# A minibinder against Geodermatophilaceae dihydrofolate reductase

The target was dihydrofolate reductase from Geodermatophilaceae, an enzyme that reduces dihydrofolate to tetrahydrofolate.

Target sequence: MTVGLIWAQAHGGVIGAEGGLPWHLPEDLALFRRLTTGSTVVMGRRTWESLPERFRPLPGRHNVVLTTDRGWSADGARSAHSVEQVLAEHESFWVIGGGAVYAAFLPHADRLVVTDVDADYPGDTWAPDLDGWTRSSRAPTEGWSVSGSAGLRYAVSEYVRPGRDPAVSQGSVDSTS

Its site comprised a loop from A17 to H24, a helix bearing L29, F32 and R33, and a stretch from L51 to R61, with Y121 at one edge.

Starting binder, 71 residues: MTAEELLEEILKMFERVEVNGEELTEEDFEKLFKLLGEFEKKVFDNGEARRDFYAVNKFVFAAYLSQEDNQ

Structure prediction before any mutation:
């Protein structure tokens, strides 16, 4: 079972404004598409409804919508009514938002992929507190990448489950030999 | 270009998808990303026009994610 969370955040942990992303960052869109295509994606109802109708479900992905409304349904989505139901029914998935759904799945996550946008944005939705998580990688290792079209500075980090040290939780061998 | 002109250009590209059923090419997305970036800058401090940015940004997000990854 592999539970991943993926999001981008600006200063102060801002992840959303008025049901969408506050910034334009094509490189993050490309990362998101690359990581989630072919996977199950789990989202809250607000996130589902924020997608234009013609693009629901997100193609090439098994779409799961977490909602307390047991009467809710939509073509192309599988509904779920608790975190436990999602964990029981799906072996591997990406949580793609929103803030409450990230917070609910964080205790069950195995990896986080987080894009930091080095700018201030107004917002109404925030990332969960990552207290206790260990950053296993950052690209670039130091400093920032600069978006070619947006001019924004950003970096992509991966985090692993608390208590995992890099030598134990290796995804690839980082050997100096 | 003005914010209004940028928005009109973006919406013309959306009409190609919504009305004509076209699939946008990679080149189309490059153009769209540039227009969207300029639009964001022009409306950053205008709360009403900023809502237009959020709406078009959601469309671009979903349209891009809907492309098949045929590497």
């Amino acid at each position: 079972m592999t539970v991943g969370l993926i999001w981008a955040q600006a200063h102060g942990g801002v992840i959303g404004a008025e049901g969408g992303l506050p910034w334009h960052l094509p490189e993050d869109l490309a990362l998101f598409r690359r990581l989630t295509t072919g996977s199950t994606v789990v989202m809250g109802r607000r996130t589902w409804e924020s997608l234009p109708e013609r693009f629901r479900p997100l193609p090439g992905r098994h779409n799961v919508v977490l909602t307390t409304d047991r009467g809710w349904s939509a073509d192309g989505a599988r509904s779920a009514h608790s975190v436990e139901q999602v964990l029981a029914e799906h072996e591997s998935f990406w949580v793609i938002g929103g803030g409450a759904v990230y917070a609910a799945f964080l205790p069950h996550a195995d990896r986080l992929v987080v894009t930091d946008v080095d700018a201030d944005y107004p917002g109404d939705t925030w990332a969960p507190d990552l207290d206790g998580w260990t950053r296993s990688s950052r690209a670039p290792t130091e400093g920032w990448s600069v978006s070619g079209s947006a001019g924004l500075r950003y970096a992509v980090s991966e985090y692993v489950r608390p208590g995992r040290d890099p030598a134990v939780s290796q995804g690839s061998v980082d050997s100096t030999s | 270009m003005t914010a209004e002109e940028l928005l009109e250009e973006i919406l013309k590209m959306f009409e190609r998808v919504e009305v004509n059923g076209e699939e946008l090419t990679e080149e189309d997305f490059e153009k769209l990303f540039k227009l969207l970036g300029e639009f964001e800058k022009k409306v950053f401090d205008n709360g009403e026009a900023r809502r237009d940015f959020y709406a078009v940004n959601k469309f671009v997000f979903a349209a891009y994610l809907s492309q098949e990854d045929n590497q």

The binder's third helix made most of the contacts, with the second alongside target H24 and Y121. All structures and effects on binding described here were computed, not measured. Each candidate carried binder mutations made on the best design so far, called the reference, and was compared with it.

## The third helix and the edge near target Y121

R50→E, K58→N and L65→F together gave a large predicted loss. The candidate could not be placed reliably on the target. In the reference, binder R50 and K58 had hydrogen-bonded to the target backbone at P22 and E18, and binder L65 had rested against target F32, R33 and L58. Lost bonds or crowding by the new ring could have been responsible.

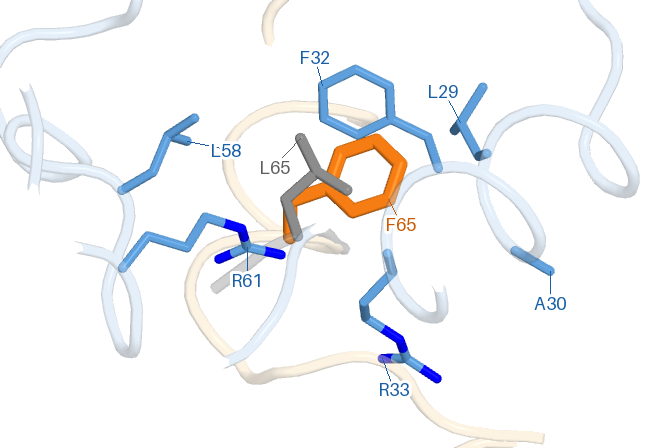
L65→F laid onto the reference pose near target F32, R33, L58 and R61, with the old side chain gray, the new one orange and target residues blue. Only one of the repeated predictions is pictured each time, with dashes for its possible hydrogen bonds; the text counts only contacts that most of the models share.

E40→Q left predicted binding about the same, and the reference stayed. The glutamine traded a hydrogen bond with target Y121 for one with the backbone of target H24. Binder D69 gained a salt bridge to target R33, while binder R50 and K58 lost their backbone bonds, so the changes may have offset each other.

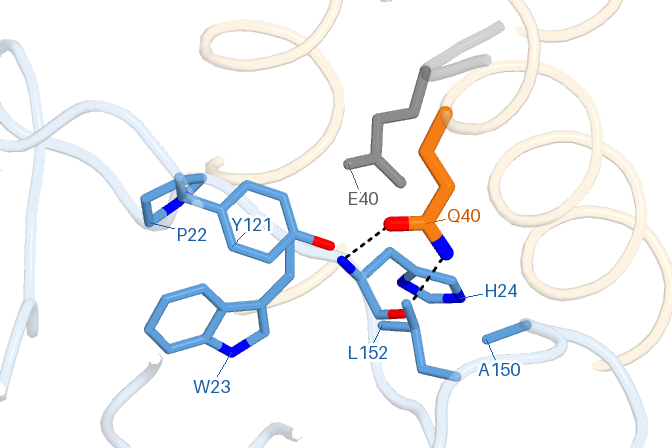
E40→Q with target W23, H24 and Y121.

The combination of E40→K, F59→D and Y64→D was computed to be highly unfavorable, and no dependable complex emerged. Binder F59 had covered target P52 and F55, and binder Y64 had lain along target L29, A30 and R33. Small, charged aspartates were probably poor substitutes on those surfaces, though the charge reversal at binder position 40 may also have mattered.

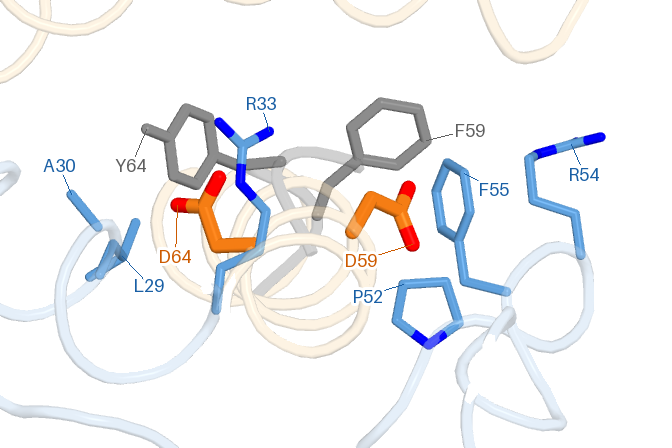
Y64→D and F59→D laid onto the reference pose, with target L29, R33, P52 and F55.

## Around target L29, F32 and R33

L65→Q was predicted to strengthen binding and became the reference. The glutamine kept the leucine's contacts with target F32, R33 and L58, and added side-chain hydrogen bonds to target R61 and the backbone of target L29. A neutral side chain with a nonpolar stem and polar tip appeared to suit this mixed surface.

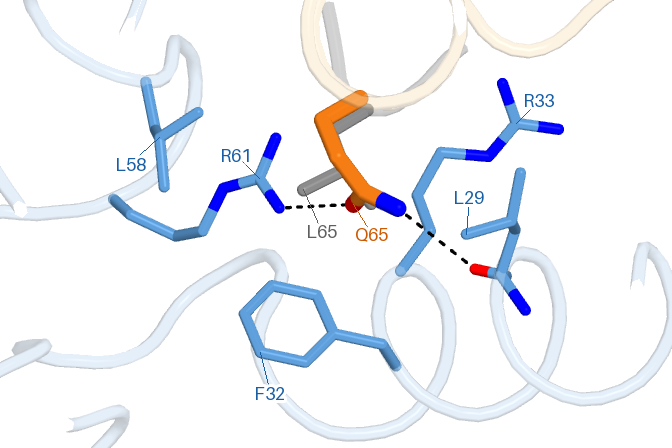
L65→Q among target L29, F32, R33, L58 and R61.

F44→L, R50→K, R51→Y and F61→N had a strongly negative predicted effect and left the binding mode uncertain. Binder F61 had sat against target L29, F32 and L51, a hydrophobic patch that asparagine would be unlikely to fill. The set also removed binder R51's salt bridge to target E18 and the ring beside target Y121, so no single cause could be assigned.

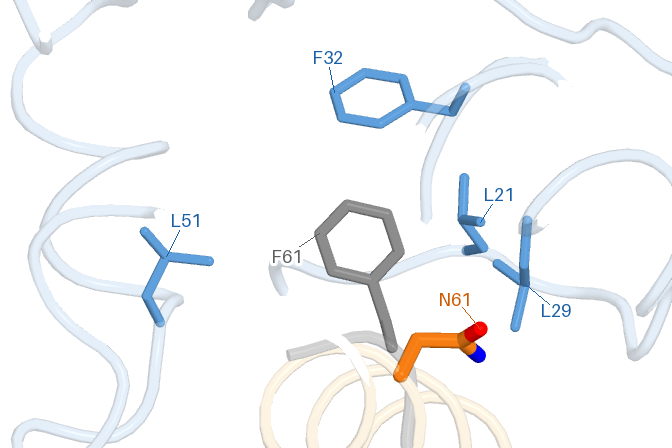
F61→N laid onto the reference pose, with target L21, L29, F32 and L51.

On its own, Q65→D produced a large predicted loss. The aspartate formed a salt bridge with target R61 but gave up the bond to target L29 and the packing against target F32, R33 and L58. A charge pair apparently could not make up for leaving that surface uncovered.

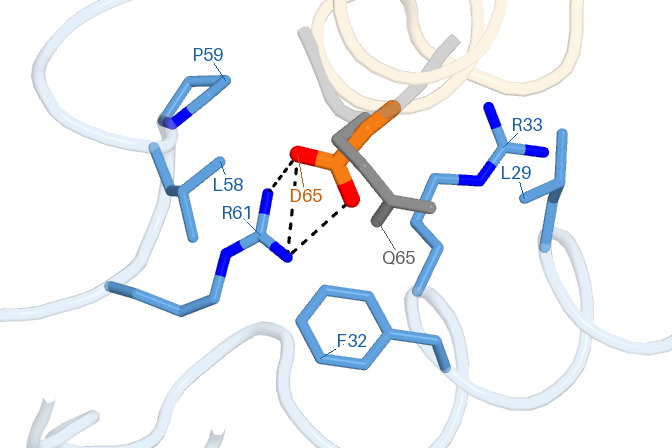
Q65→D with target L29, F32, R33, L58 and R61.

V17→A, F33→Y, Y54→Q and F61→Y were expected to hurt considerably, with no trustworthy placement on the target. Binder F33 had contacted target H24, P26 and L29, and binder Y54 had covered target A17 and E18. Losing the latter ring could have been costly, as could adding hydroxyls at binder positions 33 and 61 beside nonpolar target residues.

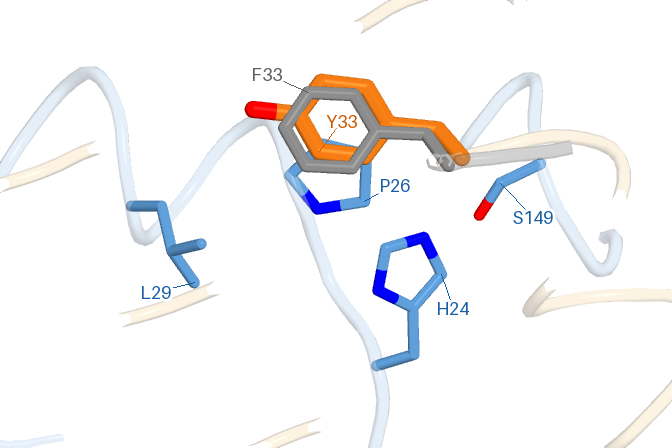
F33→Y with target H24, P26, L29 and S149.

R50→L, K58→T, Q65→K and S66→M were predicted to weaken binding sharply, and the complex was poorly defined. The lysine would have brought positive charge close to target R33 and R61, and the threonine was probably too short to reach target E18 as binder K58 had. Methionine also added bulk beside target F55 and P59. These explanations could not be separated.

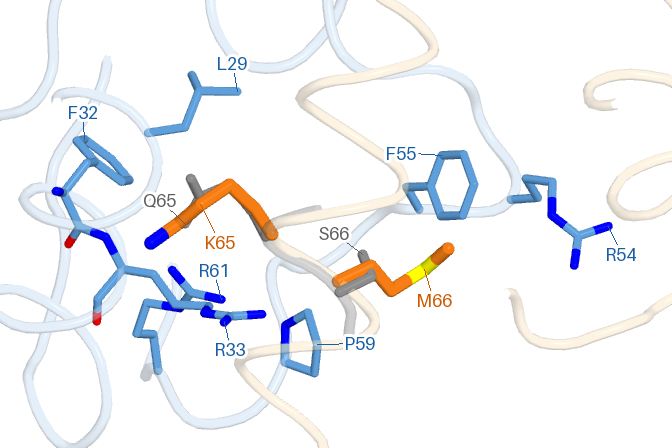
Q65→K and S66→M laid onto the reference pose, with target R33, F55, P59 and R61.

Y64→A alone was computed to be very unfavorable. The alanine still touched target L29 and kept the backbone hydrogen bond to target R33, but the packing against target A30 and R33 and the side-chain hydrogen bond disappeared. Binder S66 also lost contact with target F55 and P59. The tyrosine therefore seemed to both cover the target helix and steady its own neighbors.

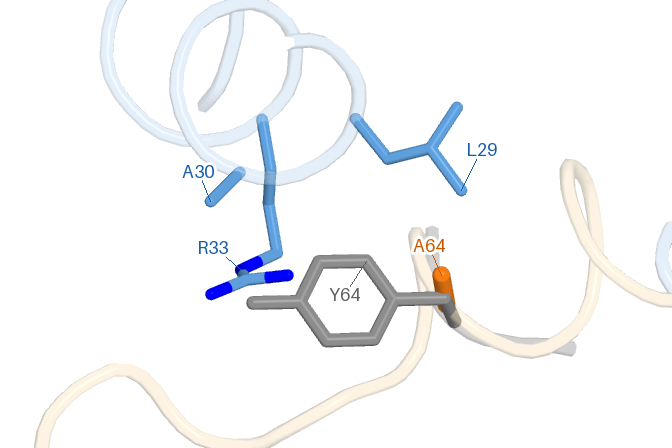
Y64→A beside target L29, A30 and R33.

## The target's loops and the surface between them

E18→D, R51→E, F53→M and N57→D brought a large predicted loss and no credible bound arrangement. Binder N57 had hydrogen-bonded to the backbone of target L21 and W23, and binder F53 had lain against target P22, W23 and H24. Unlike asparagine, a charged aspartate cannot donate a hydrogen bond, and the new glutamate at binder position 51 would have faced target E18. Either could have contributed.

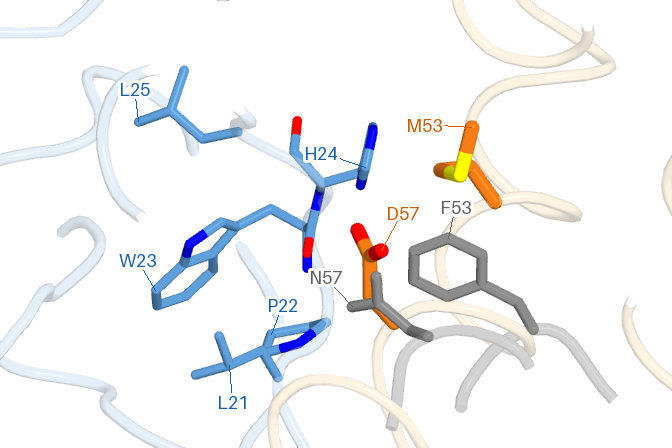
N57→D and F53→M along target L21, P22, W23 and H24.

The predicted effect of V17→D was strongly negative. The valine had only grazed target R54 and F55, whereas the aspartate made a salt bridge to R54. Elsewhere, binder F44 lost target Y121, binder F53 lost target W23, and binder K58 exchanged its bond to target E18 for contact with target S50. This suggested that the new charge pair came with a costly shift of the binder.

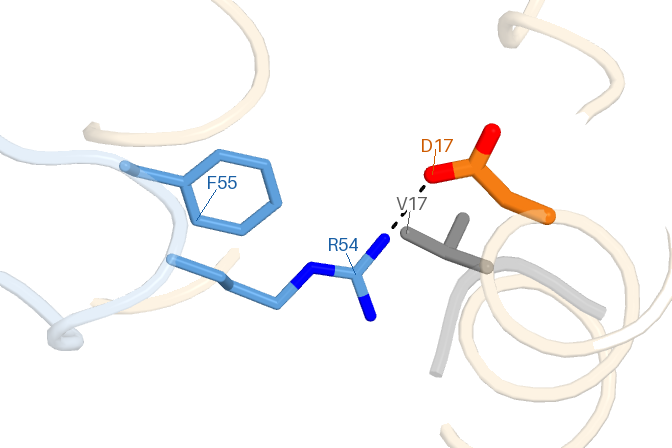
V17→D beside target R54 and F55.

G37→D, F61→T, A63→I and Y64→E were together expected to hurt badly, and their position on the target was unresolved. The candidate lacked both the phenylalanine against target F32 and L51 and the tyrosine along target R33. The alanine result made the missing tyrosine a plausible cause, while the added bulk near target H24 and F55 could not be judged separately.

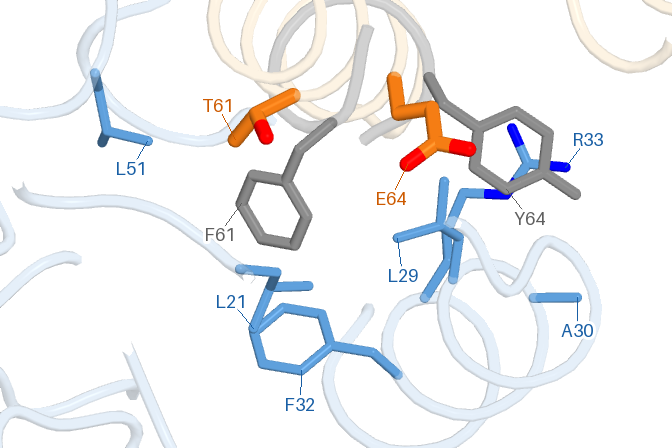
Y64→E and F61→T laid onto the reference pose, with target L29, F32, R33 and L51.

F44→V, Y54→R and Q67→L were predicted to weaken binding. The valine no longer reached target Y121. The arginine formed a salt bridge with target E18, but binder R51 and K58 lost their bonds to that residue, so it appeared to replace interactions more than add them. The leucine kept a backbone bond to target R33 and gained packing there, without rescuing the set.

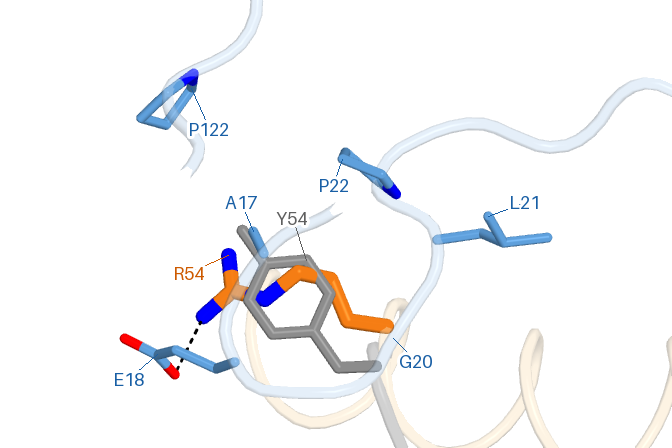
Y54→R with target A17, E18, G20 and P22.

For E18→A, L36→E, K41→A and Q67→V, the predicted loss was large, and no reliable complex was obtained. Binder L36 had rested against target H24, where glutamate replaced a nonpolar contact with a charge. Binder E18 and K41 had made only marginal contacts, and binder Q67 had bonded to target R33 through its backbone. The contacts did not single out a cause.

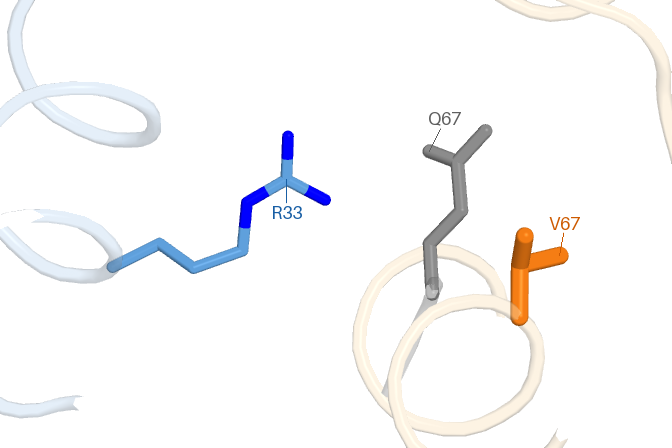
Q67→V laid onto the reference pose beside target R33.

## Target H24 and the surrounding contacts

F33→H, L36→M and A63→I gave a predicted gain, and this candidate became the reference. The histidine hydrogen-bonded to target H24 through its side chain, where the phenylalanine had used its backbone, and stayed against target P26. The methionine and isoleucine maintained contact with target H24 and F55, respectively. Binder N57 gained a bond to target H24, and binder F59 gained contact with target P52. Better polar pairing around that target histidine may have helped, but no mutation was tested alone.

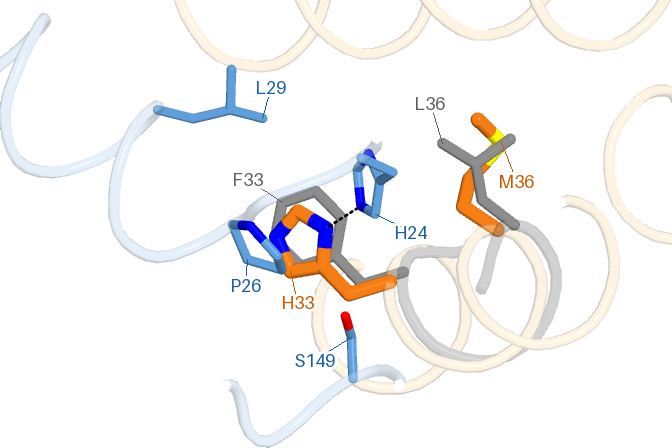
F33→H and L36→M with target H24, P26 and L29.

Q65→I was computed to be roughly neutral and was not carried forward. The isoleucine kept contact with target F32 and R33 and the backbone bond to target R61, but lacked the glutamine's side-chain hydrogen bonds. Those bonds were evidently dispensable in this background. The contacts did not explain why isoleucine matched glutamine when leucine had earlier fallen short.

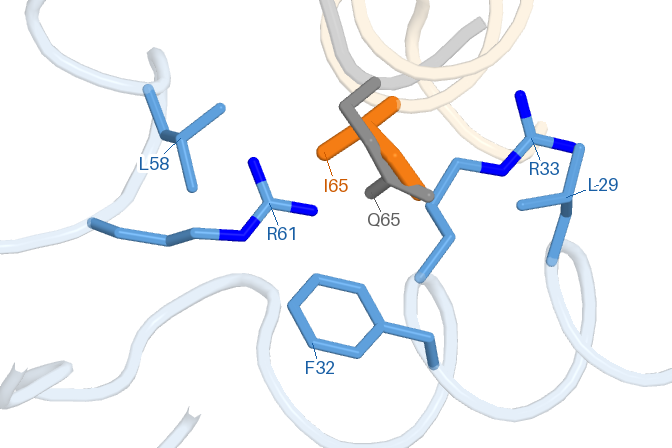
Q65→I among target L29, F32, R33, L58 and R61.

K41→H, A62→G and D69→N were expected to hurt substantially, leaving the bound geometry in doubt. Binder A62 had fitted against target P52 and F55, and glycine would remove that methyl group and could loosen the helix. The candidate also gave up the charge that paired binder D69 with target R33 and altered the residue touching target A150.

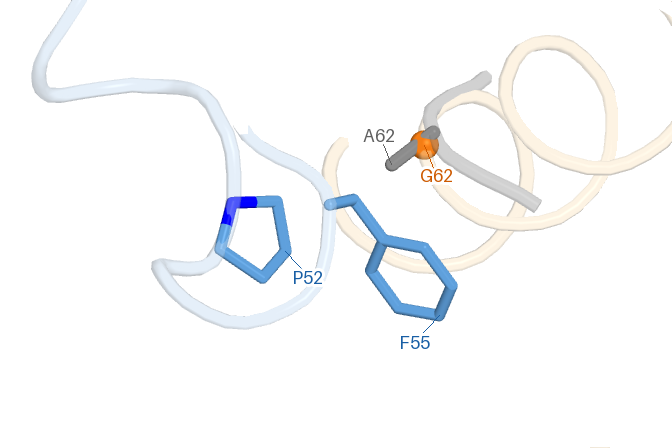
A62→G laid onto the reference pose, with target P52 and F55.

E18→V, E40→Q, F44→Y and R50→L had a positive predicted effect and were carried forward. The tyrosine stayed against target Y121 and hydrogen-bonded to the backbone of target P22, a role that binder R50 had filled. The leucine made no lasting target contact. The valine touched target R54 without the former salt bridge, and the glutamine lay against target H24, keeping a bond to its backbone but losing the one to target Y121. Since E40→Q had been neutral earlier, the tyrosine's dual role was a plausible source of the gain, though it was not isolated.

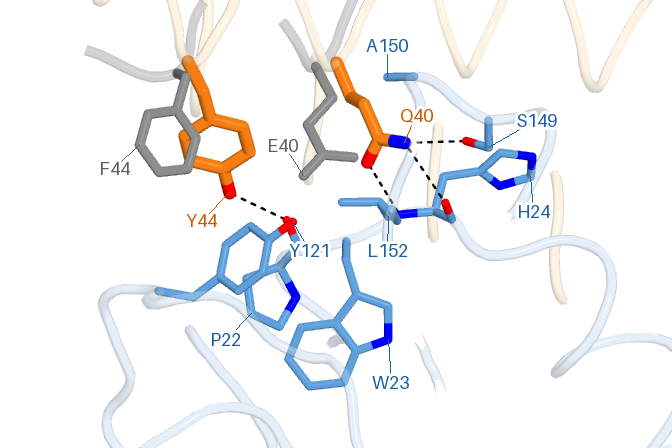
E40→Q and F44→Y with target P22, W23, H24 and Y121.

## The complete interface

The best design carried E18→V, F33→H, L36→M, E40→Q, F44→Y, R50→L, A63→I and L65→Q. It showed a large predicted gain over the start, with a confidently modelled interface.

Final binder: MTAEELLEEILKMFERVVVNGEELTEEDFEKLHKLMGEFQKKVYDNGEALRDFYAVNKFVFAIYQSQEDNQ

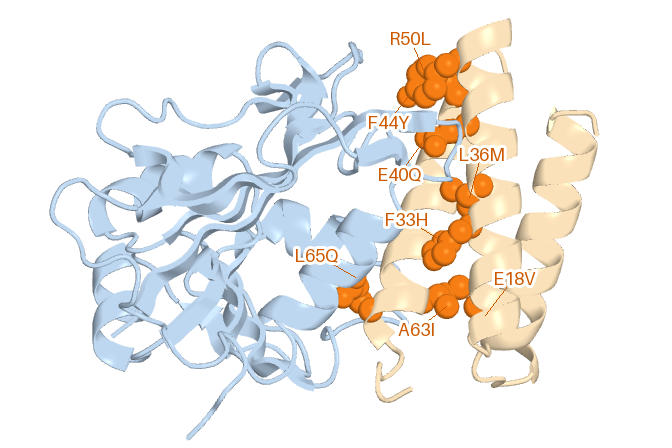
The whole final complex, with the target pale blue, the binder pale orange and side chains that differ from the start as orange spheres.

## What the target asked of a binder

The predictions favored a third helix that covered the target's nonpolar surfaces. Single mutations supported tyrosine at binder position 64, along target L29, A30 and R33, and an uncharged side chain at position 65 that could reach target F32 and R33, with glutamine and isoleucine about equal. Binder F61 met target L29, F32 and L51, while binder F59, A62 and I63 met the target's P52 and F55 patch. Binder F53, Y54, N57 and K58 held the target loop from A17 to H24 through ring packing and hydrogen bonds to its backbone. Those residues were changed only in combinations, so their individual importance was less certain.

On the second helix, the predictions favored sets that placed hydrogen-bonding side chains at binder positions 33 and 40 and methionine at 36, all around target H24, along with tyrosine at 44 between target P22 and Y121.

They disfavored trimming binder Y64 and placing aspartate at binder positions 17 or 65. Each aspartate gained a salt bridge to a target arginine yet was predicted to weaken binding greatly, suggesting that preserving the close fit mattered more here than adding charge pairs.